Researcher: The target is a phage protein, possibly just one domain of it: MEEMLGHTWILFMDVLENWPALVTVSLILSWLYRRFTKQQQCQLNDIQMHIKRIELLQAINHDYGLQVVGGIFDEYEALGGNHYAHDQFEQYKKKKMEEK

The starting antibody Fv is: VH: EVQLQESGPSLVKPSQTLSLTCSVTGDDIAYNQWSWIRKFPGNKLEYMGYIYFGGNPVYHPSLKSRISITRDTSKNQYYLQLNSVTTEDTATYYCASSLDGVWGAGTTVTVSS VL: DIVLTQSPATLSVTPGDSVSLSCRASQSISENLHWYQQKSHESPRLLIKYATTRESGIPSRFSGSGSGTDFTLSINSVETEDFGMYFCQQTKSAPRTFGGGTKLEIK

A model of the two together, with the target as the first chain:
């Protein structure tokens, strides 16, 4: 037990003596962590956008109605939608408004 | 042929609430995204916010504490309320259809004592 | 917020000249950039949607290009009715933002 505590203390002192390197490494790891987290969030946003686009097009194809399709479109636009799906929604809206 | 027309006061005193109405023809207000945009003296445009199909508004962060965008589907109108106005809120206010890129003619609002 | 930087701020030309207006985004906005024209005492008019698609009724002398962060509005052979303000707008990310504008004026 005491010999283990002695080794632990020596290791602890080595850590303290290298504090400038430890601070540098900690800052690099923090920067890498933030970069990785940001990159992963961007990838998740892209995946969510693709999934929501598929939901939108399927709702249009199955003619779920303007209220349902419009709600899905709101979520798609919040993710930064694209021109193609936007045009598909506009065509669907015109069709449904003309049927009335 | 979506058409939009703004209406409301042209002069508002500081600290009061600016209330504007957009009357829409040629579309059903429940089935579009509708926005409020203002143009400051000096030609700077600010997208104030818009209202989704589901009725949920999205506001510019700088205005979030004092702006409200609502709609009334029975009247085919949507509304802007801007609380606690200052002279810096003097601008031309436009309503617009987000999907169609069509704007109203605009209404100039001056905030002055 | 995504900042759109338009340049030049003012562009003085003679009718018949061809010009290019620049809009640069502070981060990628894919193709979600739109161009508006506003003449004196008029409301803005949509010219180009999604960077490259000309709106119905817009003369063919107007064209858009670019994606990501760098976008260009081109006007071939400027006509007298083209003078006014030009704004870019992004819809990729909330809040939706406008550029500072480019004034196209007669030389």
């Amino acid at each position: 037990m005491e010999e283990m505590l002695g080794h632990t203390w020596i290791l602890f002192m080595d850590v303290l003596e290298n504090w400038p390197a430890l601070v540098t490494v900690s800052l690099i790891l923090s920067w890498l962590y933030r970069r990785f987290t940001k990159q992963q969030q961007c990838q998740l946003n892209d995946i969510q956008m693709h999934i929501k686009r598929i939901e939108l097009l399927q709702a249009i194809n199955h003619d779920y109605g303007l209220q349902v399709v419009g709600g899905i479109f709101d979520e798609y636009e919040a993710l930064g939608g694209n021109h193609y799906a936007h045009d598909q929604f506009e065509q669907y809206k015109k069709k449904k408004m003309e049927e009335k | 042929e979506v058409q939009l027309q703004e209406s409301g006061p042209s002069l508002v005193k500081p600290s009061q609430t600016l209330s504007l109405t957009c009357s829409v023809t040629g579309d059903d207000i429940a089935y579009n995204q509708w926005s409020w945009i203002r143009k400051f003296p000096g030609n700077k445009l600010e997208y104030m916010g818009y209202i989704y199909f589901g009725g949920n508004p999205v506001y510019h962060p700088s205005l979030k504490s004092r702006i409200s965008i609502t709609r009334d589907t029975s009247k085919n109108q949507y509304y802007l309320q801007l609380n606690s106005v200052t002279t810096e809120d003097t601008a031309t206010y436009y309503c617009a259809s987000s999907l169609d890129g069509v704007w109203g003619a605009g209404t100039t609002v001056t905030v002055s004592s | 917020d995504i900042v759109l930087t338009q340049s030049p701020a003012t562009l003085s030309v003679t009718p018949g000249d061809s010009v290019s207006l620049s809009c640069r985004a502070s981060q990628s906005i894919s193709e979600n950039l739109h161009w508006y024209q506003q003449k004196s005492h008029e409301s803005p008019r949509l010219l180009i949607k999604y960077a490259t698609t000309r709106e119905s009724g817009i003369p063919s002398r107007f064209s858009g290009s670019g994606s990501g962060t760098d976008f260009t509005l081109s006007i071939n052979s400027v006509e007298t009715e083209d003078f006014g303000m030009y704004f870019c707008q992004q819809t990729k990310s909330a809040p939706r933002t406008f550029g500072g504008g480019t004034k196209l004026e007669i030389k």

How does it sit?

Modeller: Every structure and outcome here is a prediction, with no binding measurements behind it. H: and L: mark the antibody's heavy and light chains, unprefixed residues are the target's, and numbering is sequential along each chain.

The Fv lies against a mostly helical surface. CDR-H2 covers Gly70, Phe73, Asp74 and Phe89, with H:Leu99 of CDR-H3 alongside. CDR-H1 reaches Leu66 and Lys93, while the light chain meets the loop at Gly80 and the nearby His83 and His86.

Researcher: The first step pairs H:F53L with L:T91I. H:Phe53 rests on Gly70, Phe73, Asp74 and Phe89, with a backbone hydrogen bond to Asp74, and L:Thr91 grazes Gly80. Would you predict a stronger or weaker binder?

Modeller: Neither; it is comparable to the start, which remains the reference, our best design so far. H:Leu53 keeps those contacts except Phe73, and L:Ile91 still only grazes Gly80. A hydrophobic side chain without a ring seems adequate at H:53.

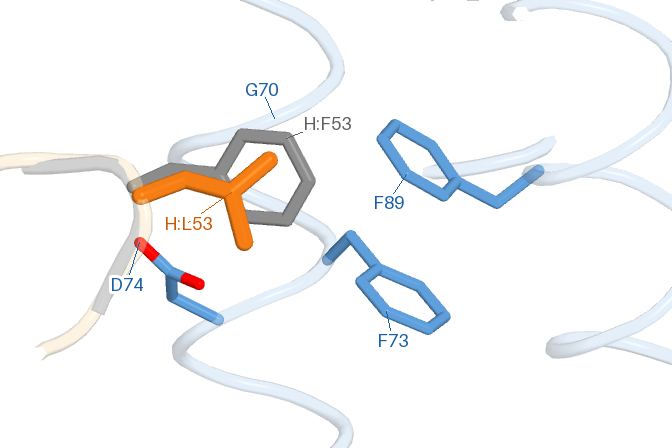
H:F53L beside Gly70, Phe73, Asp74 and Phe89, with the old side chain gray, the new one orange and target residues blue. Dashes in these pictures mark polar contacts in a single prediction; the description keeps to bonds found in a majority of the models.

Researcher: What's the predicted verdict on H:F53H with L:Y50S? These replace that same phenylalanine and the CDR-L2 tyrosine lying against His83 and His86.

Modeller: Unfavourable, with far weaker binding expected. No reliable pose emerges. Histidine is more polar than phenylalanine and serine much smaller than tyrosine, so either could spoil the packing.

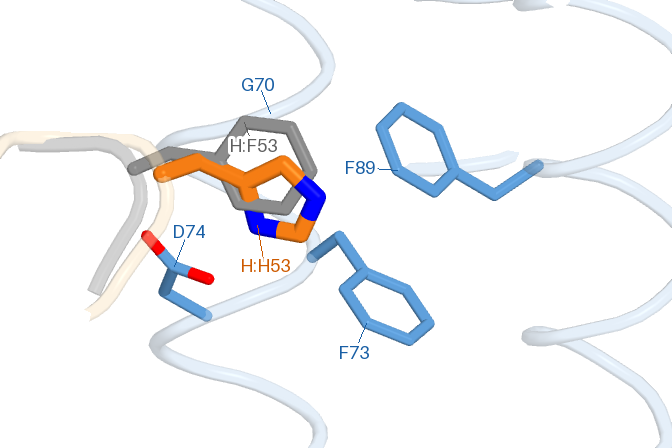
H:F53H with Gly70, Phe73, Asp74 and Phe89.

Researcher: Would H:F53W alone, enlarging the ring over Gly70 and Phe73, tighten or loosen the modelled grip?

Modeller: Loosen it. The tryptophan reaches Leu66 and Lys93 and hydrogen-bonds to the Leu66 backbone, but gives up packing on Phe73 and Asp74. H:Leu99 also loses Phe89 and Glu90, so the extra bulk may disturb the neighbouring loop's fit.

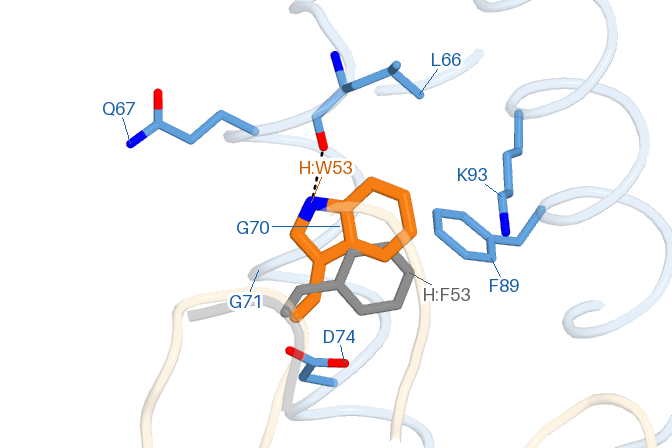
H:F53W among Leu66, Gly70, Asp74, Phe89 and Lys93.

Researcher: L:Y50F removes the hydroxyl from the ring against His83 and His86. Is this variant expected to bind less well than the reference?

Modeller: No, about as well. Phenylalanine lies against both histidines too, suggesting that the hydroxyl is dispensable here. We keep the starting design.

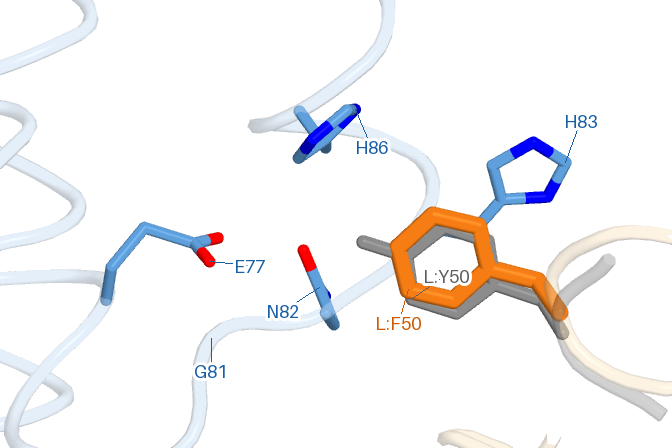
L:Y50F next to Asn82, His83 and His86.

Researcher: L:K49T changes a framework lysine that just brushes His83. Would that likely compromise the hold?

Modeller: Unlikely; the predicted hold stays about the same. Threonine brushes His83 as well, so this peripheral position seems to need neither lysine's length nor its charge.

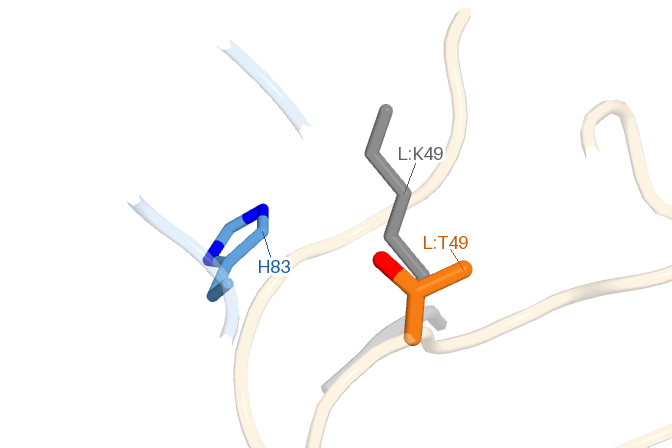
L:K49T near His83.

Researcher: H:Asp100 in CDR-H3 sits close to Glu90, and both are negative. How is predicted binding affected by H:D100N?

Modeller: It isn't, really. Asparagine removes the like-charge pairing but forms no lasting target contact. Any repulsion is probably mild, and the reference stands.

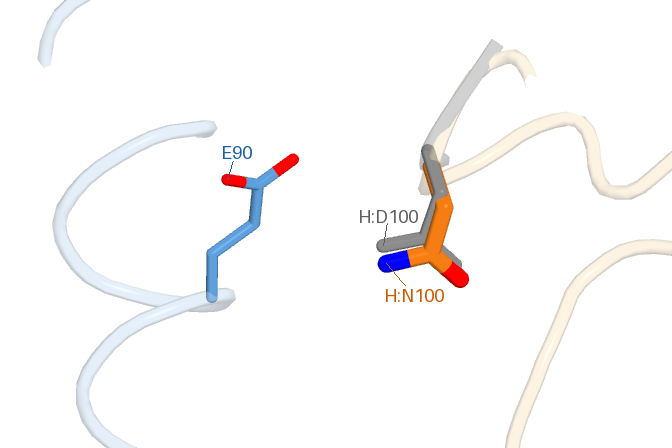
H:D100N near Glu90.

Researcher: Take H:Y52W with L:Y50R, replacing the tyrosine on Asp74 and the one on the histidines. Would you expect a stronger or weaker binder?

Modeller: Much weaker, with no dependable pose. Tryptophan may crowd Asp74, or a flexible, charged arginine may be a poor substitute for a ring against histidines. The pair doesn't separate these explanations.

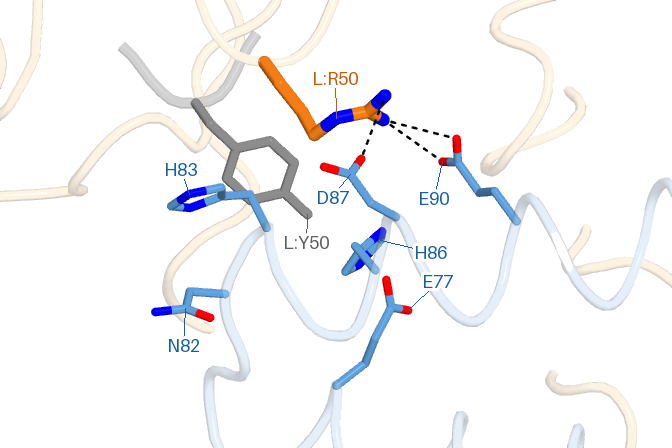
L:Y50R with Glu77, His83, His86, Asp87 and Glu90.

Researcher: H:Phe53 and H:Gly54 both make backbone hydrogen bonds to Asp74. What's the computed verdict on H:F53P with H:G54D?

Modeller: Very unfavourable: binding is predicted to be far weaker, and the placement is uncertain. Proline has no backbone NH to donate, and the new aspartate would bring negative charge close to Asp74. Either could disrupt how the loop holds that residue.

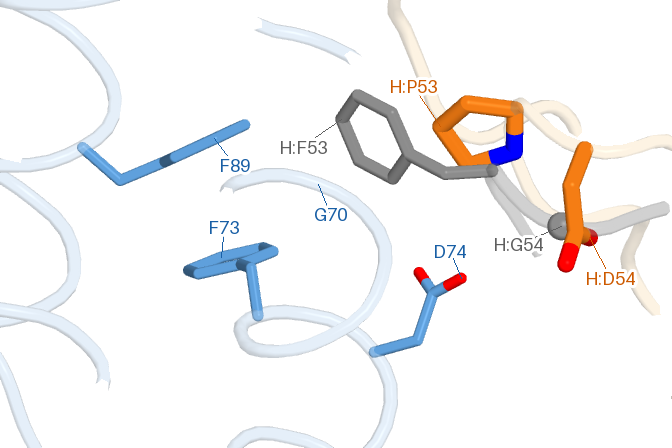
H:F53P and H:G54D laid onto the earlier design's pose, with Gly70, Phe73, Asp74 and Phe89.

Researcher: Now L:Y50T with L:K92L. The tyrosine covers the histidines, while the CDR-L3 lysine rests on Gly80 and hydrogen-bonds to its backbone. Would these tighten or loosen the predicted grip?

Modeller: Loosen it greatly, leaving no trustworthy pose. Threonine offers little surface to the histidines, and leucine's side chain cannot hydrogen-bond, so both light-chain footholds may suffer.

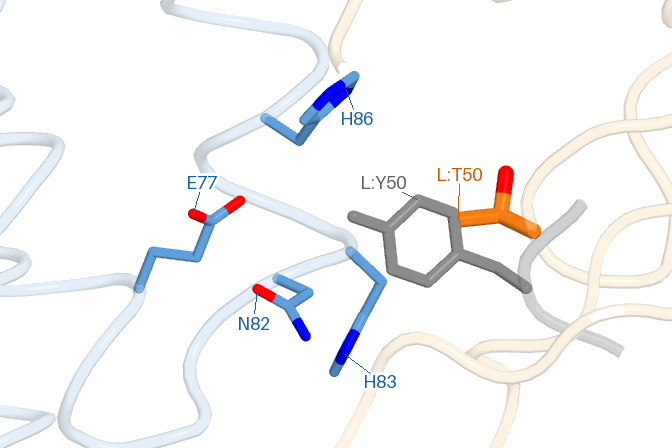
L:Y50T with Glu77, Asn82, His83 and His86.

Researcher: Would L:Y50L by itself, at that same histidine contact, be expected to bind less well than the reference?

Modeller: Yes, less well, and again without a settled pose. Since phenylalanine is tolerated and leucine is not, hydrophobicity alone seems insufficient. The histidines probably favour a flat aromatic face.

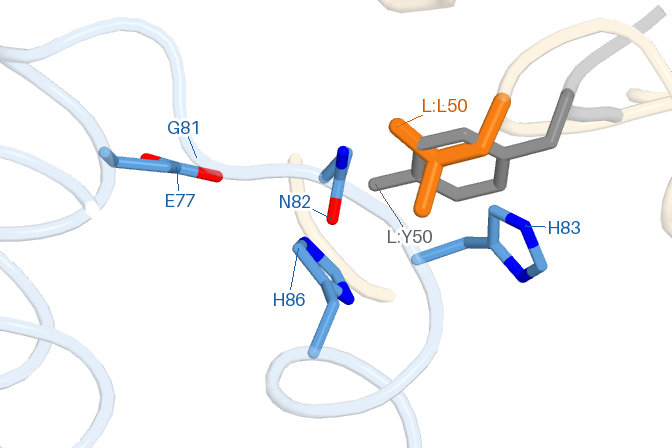
L:Y50L with Asn82, His83 and His86.

Researcher: H:D27I replaces the CDR-H1 aspartate salt-bridged to Lys93, and L:Y50K replaces the ring on the histidines. Would the pair likely compromise the hold?

Modeller: Yes, severely, by prediction. No convincing pose remains. Isoleucine cannot form the salt bridge and lysine supplies no ring, though their shares of the loss are unknown.

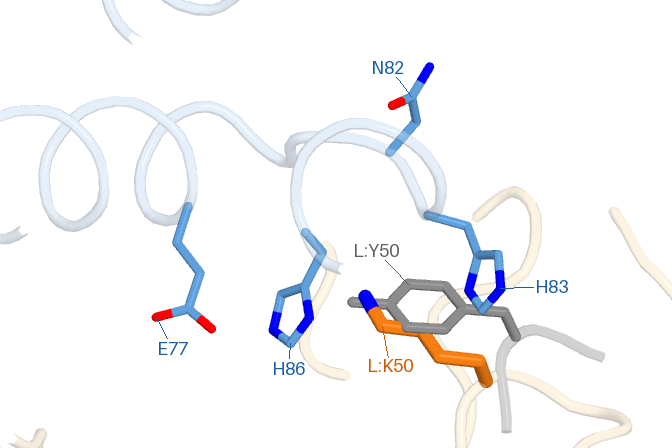
L:Y50K with Glu77, Asn82, His83 and His86.

Researcher: H:Asp28 hardly reaches Met97, and H:Tyr52 rests on Asp74. How is modelled binding affected by H:D28Y with H:Y52M?

Modeller: Positively, and this becomes the reference. H:Tyr28 settles against Met97, while H:Met52 keeps the contact with Asp74. H:Tyr31 gains a hydrogen bond to Lys100, H:Leu99 gains one through its backbone to His86, and H:Asp100 is no longer close to Glu90. A ring plausibly suits Met97's nonpolar side chain, and flexible methionine may ease the fit, but neither mutation can take sole credit.

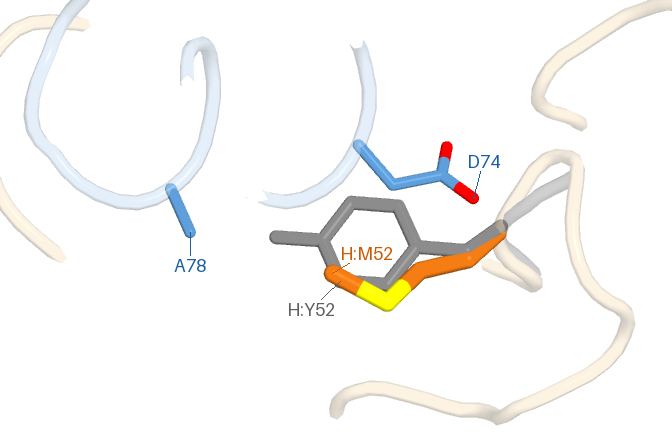
H:Y52M beside Asp74 and Ala78.

Researcher: In this reference, H:Phe53 contacts Leu66, Gly70 and Phe89, and H:Leu99 nestles against Phe73, His86, Phe89 and Glu90. With H:F53V and H:L99S, would you predict a stronger or weaker binder?

Modeller: Weaker. Valine touches Gly70 and Asp74 and keeps the backbone hydrogen bond, but misses Leu66 and Phe89. Serine trades all the leucine's packing for a hydrogen bond to Glu90, and the H:Asp27 salt bridge disappears. Shrinking both side chains probably leaves the target's phenylalanines poorly covered.

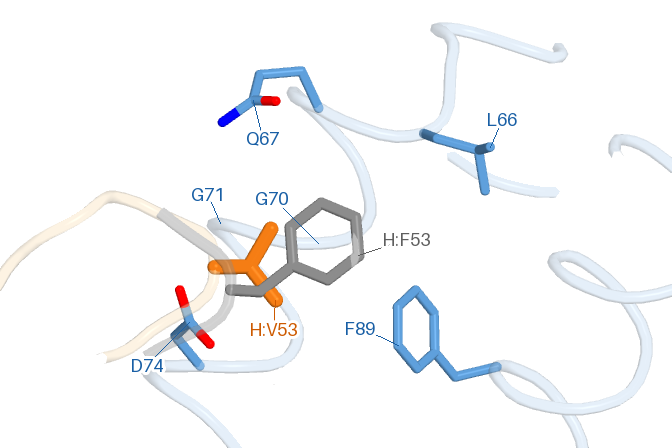
H:F53V with Leu66, Gly70, Asp74 and Phe89.

Researcher: What's the predicted verdict on H:Y28K, replacing the tyrosine on Met97?

Modeller: Neutral. Binding is essentially unchanged, although lysine scarcely touches Met97. That argues against the ring's packing as the main source of the earlier gain, which could instead come from H:Met52 or from losing the aspartate at H:28. We keep the tyrosine.

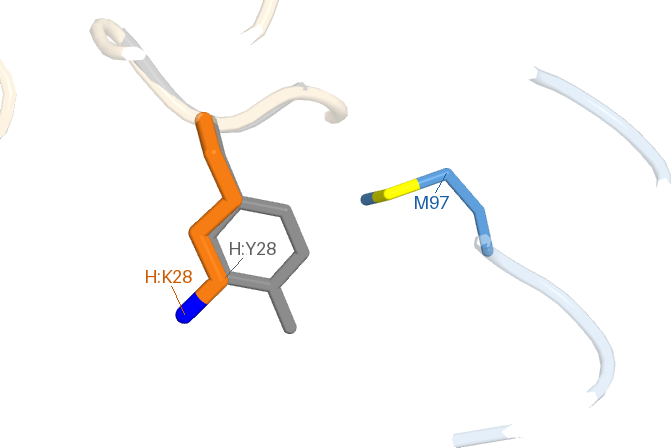
H:Y28K near Met97.

Researcher: H:D27E lengthens the acid paired with Lys93. Would that tighten or loosen the computed grip?

Modeller: Loosen it. The salt bridge survives, and L:Arg96 gains another with Glu77. However, H:Tyr28 leaves Met97, and H:Leu99 loses its His86 hydrogen bond and Glu90 packing. The longer side chain may hold its partner at the cost of shifting the interface.

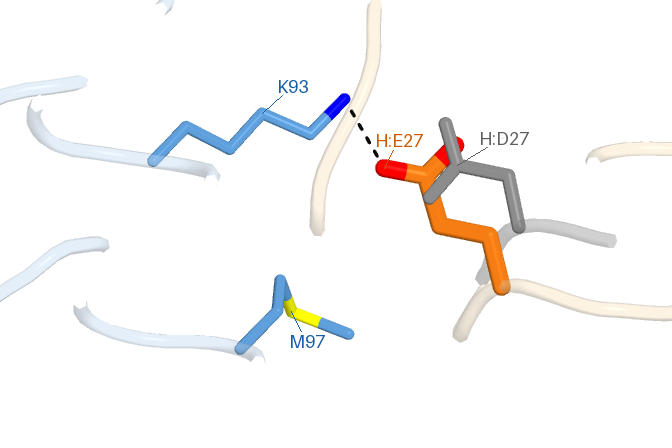
H:D27E with Lys93 and Met97.

Researcher: Consider H:Y28F, at the Met97 contact, with H:L99Y, where leucine meets Phe73, His86, Phe89 and Glu90. Is this variant expected to bind less well than the reference?

Modeller: Yes, less well. Both new rings keep their packing partners. H:Tyr99 hydrogen-bonds to the Glu90 backbone in place of the bond to His86, and H:Tyr31 lets go of Lys100. New polar contacts even form with Glu77 and Glu90, so the contacts don't readily explain the decline. Since H:28 tolerates lysine, the bulk at H:99 is the likelier cause, though it isn't isolated.

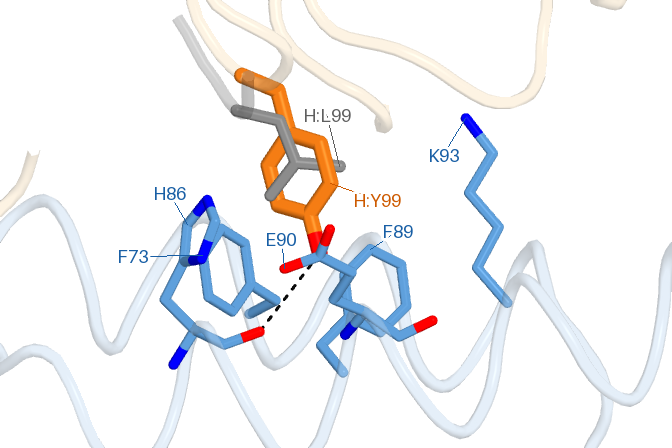
H:L99Y among Phe73, His86, Phe89, Glu90 and Lys93.

Researcher: Would H:F53I, replacing the ring on Leu66, Gly70 and Phe89, likely compromise the hold?

Modeller: Unlikely; the hold is predicted to tighten, making this the new reference. Isoleucine fits against Gly70, Asp74 and Phe89, keeps the backbone hydrogen bond to Asp74 and adds one to Gln67. The gain comes even though H:Asp100 returns near Glu90 and hydrogen bonds to Lys100 and His83 are lost. A compact, branched side chain may let the loop sit closer to the helix while still reaching Phe89, which valine misses.

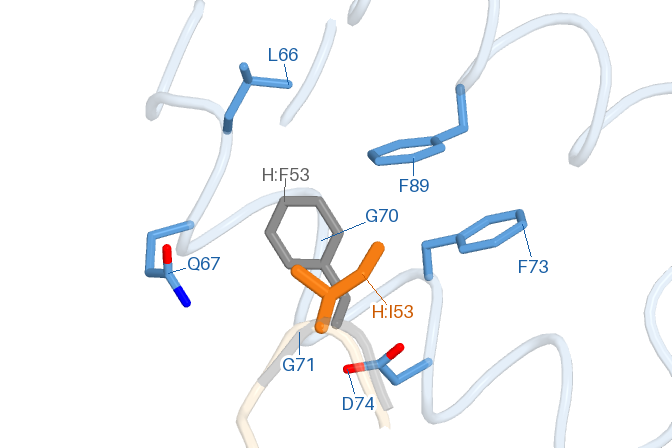
H:F53I with Gln67, Gly70, Asp74 and Phe89.

Researcher: Which design is best overall?

Modeller: The one carrying H:D28Y, H:Y52M and H:F53I: VH: EVQLQESGPSLVKPSQTLSLTCSVTGDYIAYNQWSWIRKFPGNKLEYMGYIMIGGNPVYHPSLKSRISITRDTSKNQYYLQLNSVTTEDTATYYCASSLDGVWGAGTTVTVSS VL: DIVLTQSPATLSVTPGDSVSLSCRASQSISENLHWYQQKSHESPRLLIKYATTRESGIPSRFSGSGSGTDFTLSINSVETEDFGMYFCQQTKSAPRTFGGGTKLEIK

It is predicted to bind far better than the start, although confidence in its interface is only moderate.

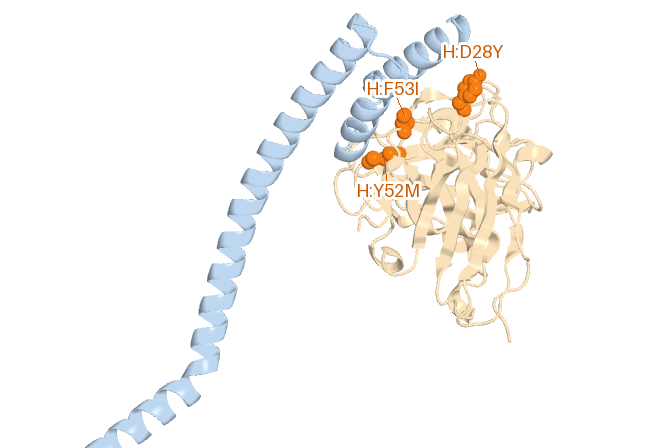
The whole final complex, with the target pale blue, the binder pale orange and side chains that differ from the start as orange spheres.

Researcher: So what does this target want from a binder?

Modeller: The predictions favour a medium-sized hydrophobic residue at H:53, with isoleucine the best tried, covering Gly70 and Phe89. Asp74 is held by hydrogen bonds from the H:53 and H:Gly54 backbone and from H:Gln33, with H:Met52 packed alongside. They also favour leucine at H:99 against Phe73 and Phe89, an aromatic ring at L:50 against His83 and His86, and the short aspartate at H:27 for Lys93. H:Tyr31 on Leu66 and L:Lys92 on Gly80 stay at the edges, while H:28, L:49 and H:100 tolerate the single changes tried.

The clearest things to avoid are tryptophan at H:53, glutamate at H:27 and losing the ring at L:50. Paired mutations also caution against histidine or proline at H:53, an acid at H:54, and serine or tyrosine at H:99. In these models, extra hydrogen bonds and salt bridges don't guarantee a gain, and the fit of the central side chains appears to matter more.